Mutations in a minibinder against a SpoVG family protein

The binder covers a surface made mostly of β-strands on a SpoVG family protein from a Clostridia bacterium. This surface combines a hydrophobic patch, a loop carrying aspartate and histidine, and strands rich in basic side chains. All structures and outcomes here are computed, with no binding measurements behind them.

Target sequence, possibly one domain of the protein: MQIEVIKLNKVDHQRIKGLATIKVENFGKIAGIRVIQGDNNLYCVPPNQSYKEDGLRRWMNIITFEQSLWRKIQEKILKRYKEIIGDERERAG

Starting 92-residue binder: MKKFKYPFYINGKEVEKEVLLDKGELVLIYQEPEKKVKEKLKKLDKSIIKKIIPVDEDWTLVVLDLSKLSREEILKILDELAPSSPFIEIEN

Predicted structure:
Amino acid sequence: MQIEVIKLNKVDHQRIKGLATIKVENFGKIAGIRVIQGDNNLYCVPPNQSYKEDGLRRWMNIITFEQSLWRKIQEKILKRYKEIIGDERERAG
Amino acid sequence: MKKFKYPFYINGKEVEKEVLLDKGELVLIYQEPEKKVKEKLKKLDKSIIKKIIPVDEDWTLVVLDLSKLSREEILKILDELAPSSPFIEIEN
């Protein structure tokens, strides 16, 4: 299964550091994946969504990844995030 | 640390789970431009809005301070303001 990080925006916040969009081969695109600064590490959180249907609000975990797949997705997103941070520091210098 | 119980809808069932807010802070993520998001926030007490972060032309984050609100007030805010944007595009 091919995973591509097609968009990663930095976020100016102490805890939420980025928003990522991935493309999953033969499935589609998943947006709204957060890059989070933990106490000693960075990690990702999958998207959630709410909507109203017939006057009722529903919150869905639209997608739940198998643990091994989620580790692969996080690894790719965090690698991309660290590359962006490294490139910006080199240009700012 | 602020905490409250929220009724999530998981696998067709309502499941009450405890939500923890670091420093009472809640971040809402909108797949909408800042202008549209600000219009949605007009009726909210401005003292609750800590920060509005435009990420790009399509994404806006709103940082709320919920530290002084009751559970009932928080649930009302989430019911009125929770983002409803689709985050997933399926190829079919």

In the starting model, binder V27, I29, V55, W59 and L61 cover the patch around target V11, I16 and L19. Binder K51 and D56 form salt bridges with target D12 and K7, and binder E25 hydrogen-bonds to target H13. The binder's first strand, second helix and C-terminal loop meet the target between N48 and W59. Mutations always refer to the binder, and each variant is built on and compared with the running best, initially the starting design.

The L81I/A82P variant changes the loop after the second helix, where L81 has no steady target contact and A82 rests against target R57 and W59. The pair is likely a setback for binding. No reliable bound arrangement emerges, so contacts cannot explain the result, and the starting design is kept.

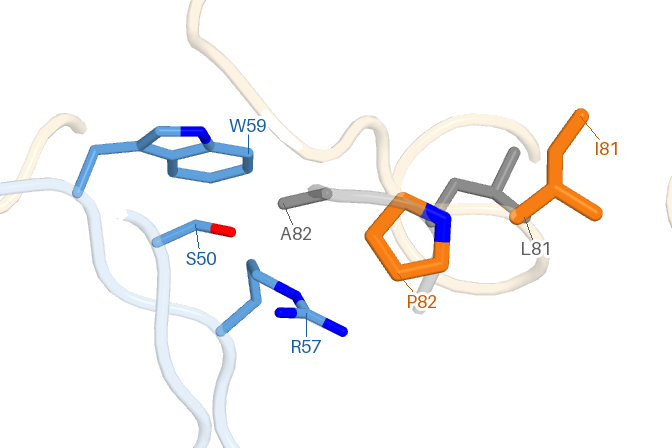
L81I and A82P with target S50, R57 and W59; close-ups show old side chains in gray, new ones in orange and target residues in blue. In every panel, a dashed line is a polar contact in that particular model; the text follows the consensus of the predictions, so the two can differ.

L26F/D56E alters L26, a third-strand residue without lasting target contact, and D56, the loop partner of target K7. This variant is predicted to bind much worse, and its placement on the target is uncertain. Glutamate preserves the charge, so the bulkier phenylalanine may be disturbing the binder's own core, although the two effects are not separated.

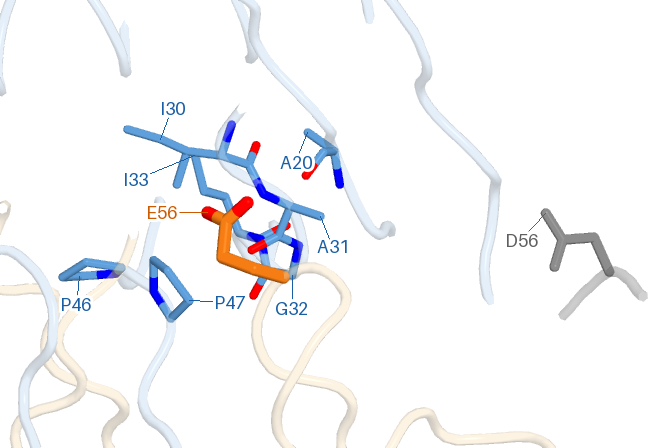
D56E, laid onto the earlier design's pose, with target A20, I30, A31, G32, I33, P46 and P47.

D56E/A82P combines the changes at the aspartate facing target K7 and the alanine against target R57 and W59. The computed verdict is improved binding, and this becomes the running best. E56 retains the salt bridge and adds a hydrogen bond to target N9, plausibly through its longer reach, while P82 has no steady contact. The binder shifts, bringing its F8 against target W59 and pairing its S84 backbone with target S50. Both mutations previously appeared in losing pairs, so their effects evidently depend on what accompanies them.

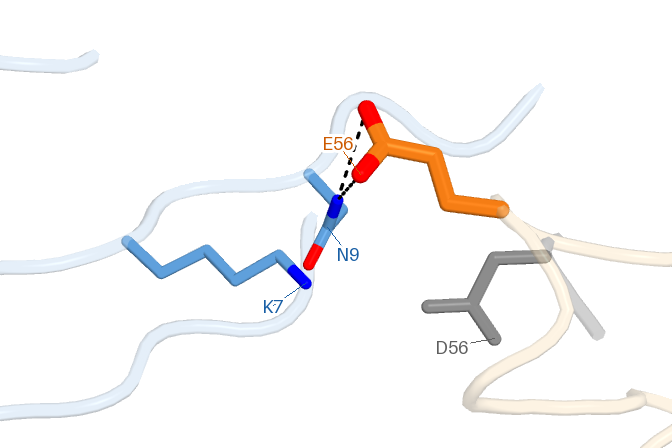
D56E with target K7 and N9.

F8A/I53R replaces first-strand F8, which touches target W59, and fourth-strand I53, which touches target H13. With these mutations, the binder is expected to bind far less tightly. The complex is too uncertain to interpret, but removing an aromatic ring and putting charge at a hydrophobic position could each weaken the interface or the fold.

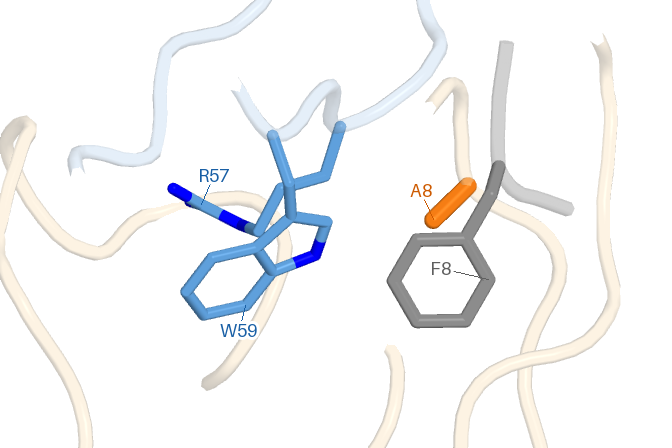
F8A with target R57 and W59.

E25S/V27I modifies the third strand, where E25 hydrogen-bonds to target H13 and V27 lies against target I16. It is likely a major setback for binding, and no dependable docking is found. Serine may be too short to reach the histidine, or isoleucine may crowd the patch.

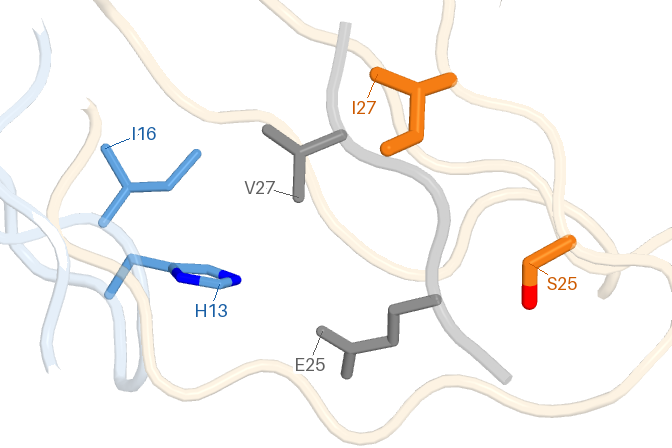
E25S and V27I, laid onto the earlier design's pose, with target H13 and I16.

P7Q/E14F changes residues in the first and second strands, neither in steady contact with the target. The variant binds much worse in the prediction and has no well-defined position. Lost contacts offer no explanation, though an effect on the shape of these strands is possible.

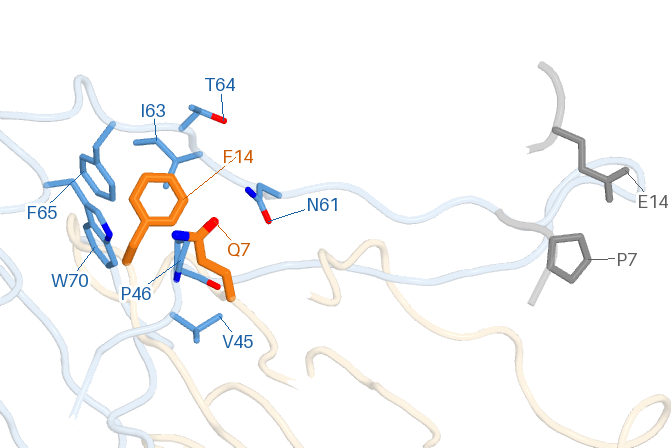
P7Q and E14F, laid onto the earlier design's pose, with target V45, P46, N61, I63, T64, F65 and W70.

P7K/E56D replaces the same noncontacting proline and shortens E56, which engages target K7 and N9. The predicted verdict is sharply reduced binding. Binder K7 makes no steady contact, and D56 keeps the salt bridge but loses the bond to target N9. Binder S85 and P86 also lose backbone hydrogen bonds to target R34 and N48. The result fits both a benefit from glutamate's reach and a structural role for P7.

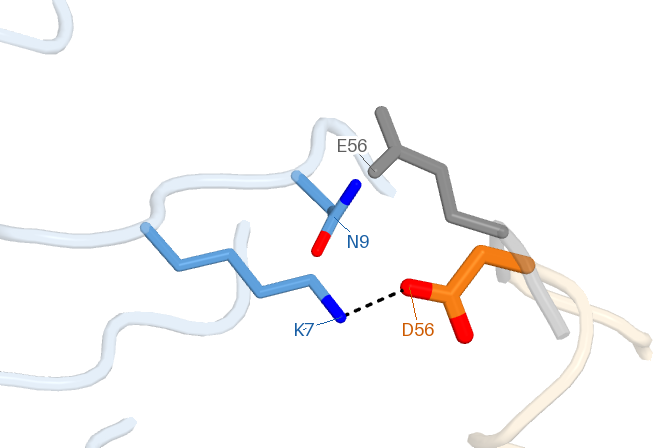
E56D with target K7 and N9.

Y6W/K51A enlarges first-strand Y6, which lies against target R57, and truncates fourth-strand K51, the partner of target D12. The binder is expected to bind far less tightly. W6 still touches the arginine, but A51 cannot form the salt bridge. The binder shifts, losing its E25 bond to target H13 and bringing its K23 near the like-charged target R15. Loss of the charge pair is a plausible cause, though the tryptophan may contribute.

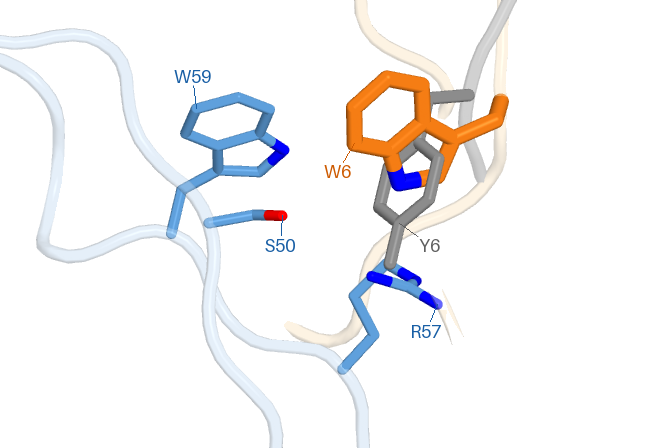
Y6W, with the old binder laid onto the new pose, beside target S50, R57 and W59.

I53R/S85Q changes I53, against target H13, and loop residue S85, which hydrogen-bonds to target R34 through its backbone and to the backbone of target N48. The pair is likely a setback for binding. R53 gains a salt bridge with target D12, but Q85 only grazes its neighbors, and binder E56 and D58 lose bonds to target N9 and K7. The new charge pair apparently does not offset these losses; serine's small size may suit a loop lying close to the target.

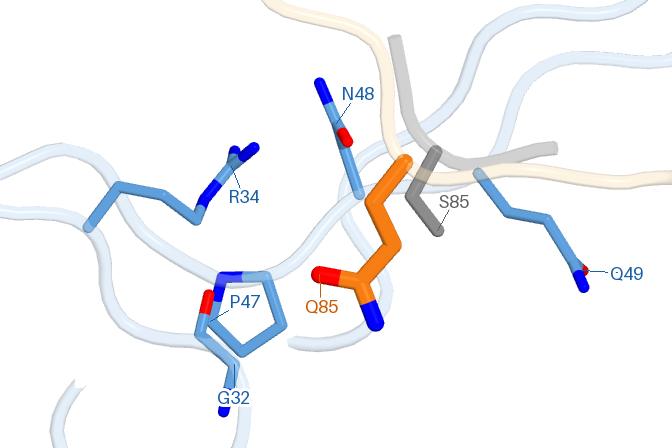
S85Q with target G32, R34, P47, N48 and Q49.

L61P/D79T alters fifth-strand L61, in contact with target I16, and second-helix D79, salt-bridged to target K52. This variant is modelled as binding much worse. In a shifted complex, P61 only brushes target V11 and L19, and T79 trades the salt bridge for contact with target L56. Proline lacks the backbone NH used in strand pairing, so sheet distortion may compound the loss of charge.

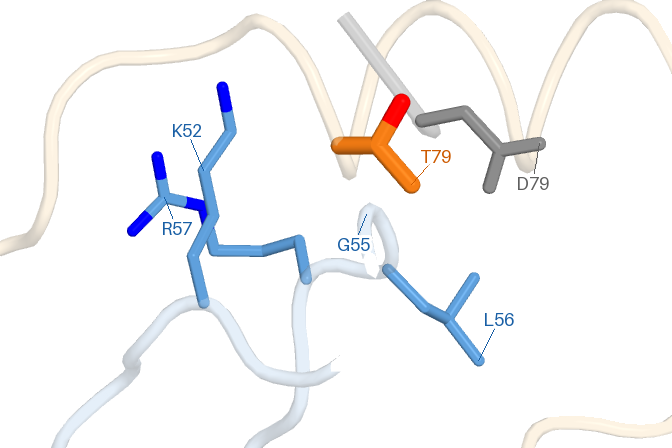
D79T with target K52, G55, L56 and R57.

I29V/E56P shortens third-strand I29, which rests on target R34, and removes the glutamate bonded to target K7 and N9. The computed verdict is reduced binding. The binder shifts, V29 makes only marginal contact with target L19 and R34, and P56 merely skims target N9. Binder D58 also loses its bridge to target K7, so poorer packing and lost charge pairing may both count.

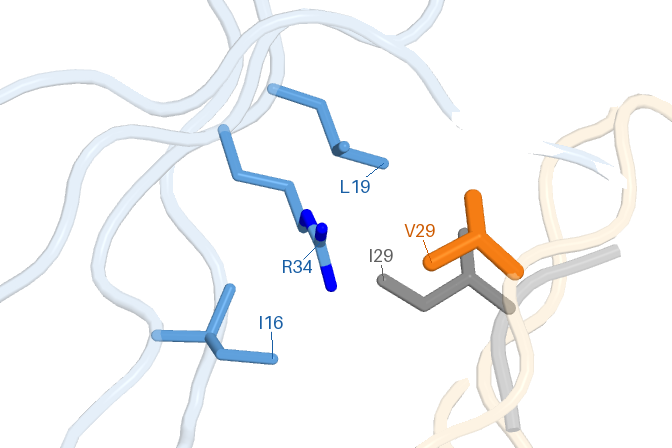
I29V with target I16, L19 and R34.

S85N/P86F changes adjacent loop residues: S85 bonds to target R34 and N48, while P86 bonds through its backbone to target N48 and touches S50. With this pair, the binder is expected to bind less tightly. F86 adds a backbone bond to target R34 and contact with target W59, but N85 retains only glancing contacts. As with glutamine, a larger side chain at binder position 85 may fit poorly.

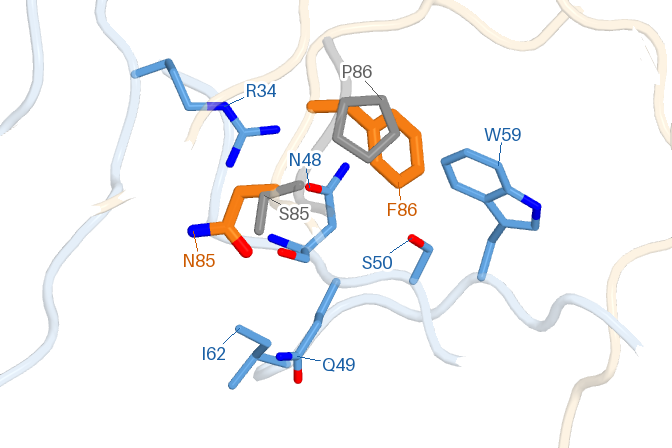
S85N and P86F with target R34, N48, Q49, S50, W59 and I62.

K51R/P86A changes the lysine paired with target D12 and the proline beside target N48 and S50. It is likely an improvement in binding and becomes the running best, retaining D56E/A82P. R51 keeps the salt bridge and adds a hydrogen bond to the target D12 backbone, as suits arginine's multiple donors. A86 bonds through its backbone to target R34 and N48 and touches target W59. F86 made these contacts in a losing variant, so they do not guarantee a gain. Elsewhere, binder Y6 gains a bond to the target R57 backbone.

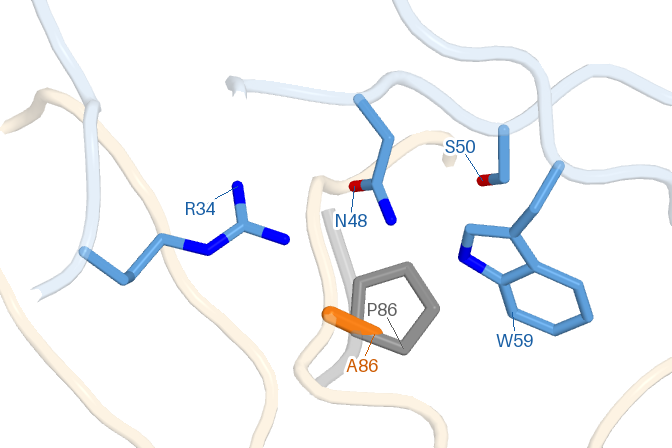
P86A with target R34, N48, S50 and W59.

L81I/S84G alters two loop residues that now interact through their backbones, L81 with target R57 and S84 with target Q49 and S50. The variant is predicted to bind better, and both mutations join the running best. I81 keeps its bond and adds packing against target R57 and W59. G84 keeps its bonds and adds one to target W59, while binder S85 gains bonds to target R34 and N48. Glycine may let the loop settle closer. L81I was unfavorable alongside A82P in the starting design, so its value may depend on the surrounding changes.

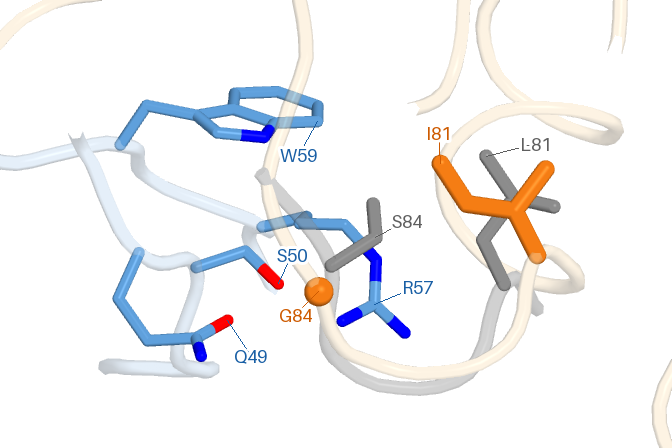
L81I and S84G with target Q49, S50, R57 and W59.

Y6K/I29D puts charges in place of Y6, which touches target R57 and bonds to its backbone, and I29, which rests on target R34. The predicted verdict is greatly reduced binding, with no trustworthy model of the complex. Lysine may be repelled by the nearby arginine, and aspartate may be costly to bury beside the hydrophobic patch.

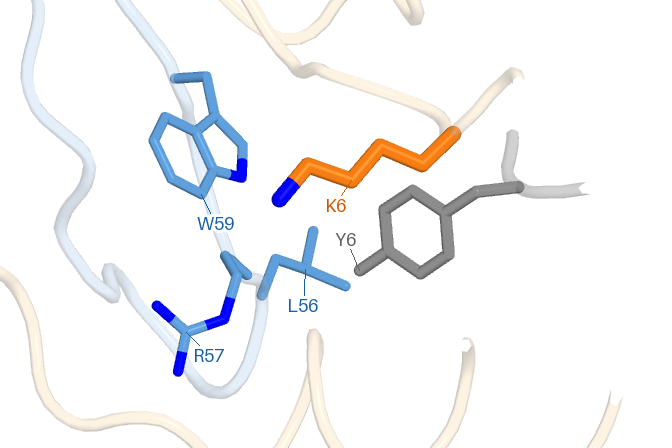
Y6K with target L56, R57 and W59.

E56L/G84Q replaces the glutamate engaging target K7 and N9 and the glycine bonded to target Q49, S50 and W59. The binder is expected to bind far less tightly, and its docking is unresolved. Leucine cannot make glutamate's polar interactions, and glutamine may obstruct the loop's close approach.

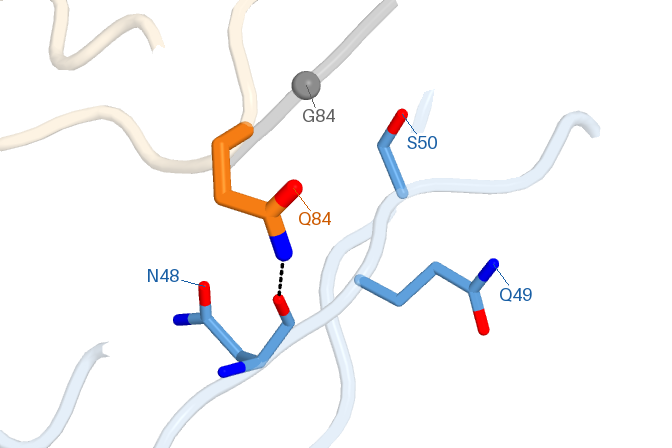
G84Q with target N48, Q49 and S50.

R51F/L61P changes the arginine bound to target D12 and the leucine against target I16. This is likely a major setback for binding, again without a reliable complex. Phenylalanine cannot pair with the aspartate and proline may disrupt the strand, echoing the earlier variants containing K51A or L61P.

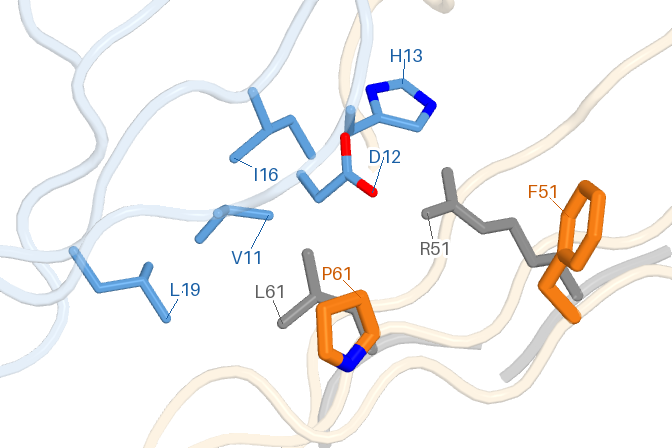
R51F and L61P, laid onto the earlier design's pose, with target V11, D12, H13, I16 and L19.

Y6Q/L78W alters Y6, which lies against target R57 and bonds to its backbone, and second-helix L78, whose backbone bonds to the same arginine. The variant binds worse in the model. Q6 makes only slight contact. W78 keeps the backbone bond and lies against target R57 and W59, but binder I81 loses its packing against both. The tryptophan thus seems to displace an existing contact while the tyrosine's contribution is lost.

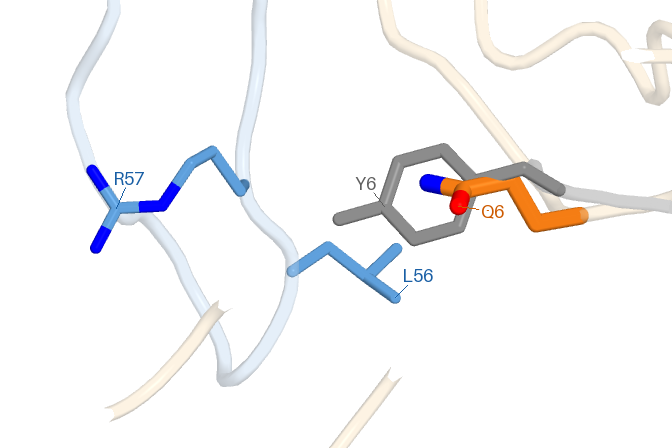
Y6Q with target L56 and R57.

The overall best design carries K51R/D56E/L81I/A82P/S84G/P86A. It is predicted to bind far better than the starting design, and its interface is modelled with confidence.

Final binder: MKKFKYPFYINGKEVEKEVLLDKGELVLIYQEPEKKVKEKLKKLDKSIIKRIIPVEEDWTLVVLDLSKLSREEILKILDEIPPGSAFIEIEN

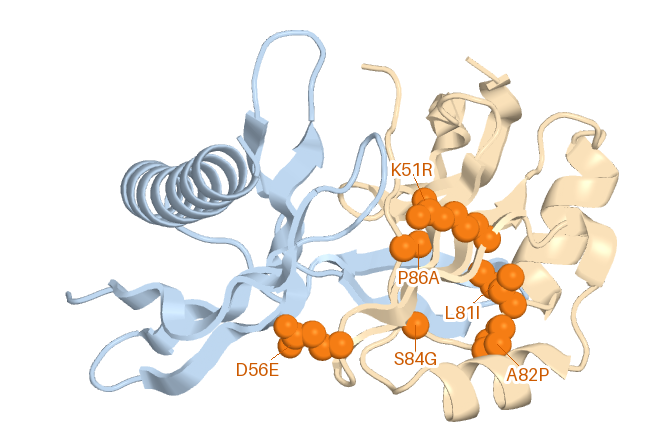
The final complex, with the target in pale blue, the binder in pale orange and side chains that differ from the start as orange spheres.

Because mutations were made in pairs, preferences at single positions remain inferences. The predictions favor a hydrophobic binder sheet, with V27 and L61 against target I16, I53 against H13, I29 against R34, and binder W59 over target L19, A31 and G32. Around it, they favor complementary polar groups: arginine at binder position 51 for target D12, glutamate at 56 for target K7 and N9, glutamate at 25 for target H13, and aspartate at 79 for target K52.

Along the target's N48 to W59 stretch, the predictions favor binder Y6 and I81 against target R57, with small residues at binder positions 84 to 86 (glycine, serine and alanine) that leave room for backbone hydrogen bonds. They disfavor variants that enlarge those small residues, remove the charges at 51, 56 or 79, put charge at 29 or 53, replace Y6 or P7, or introduce proline into the fifth strand.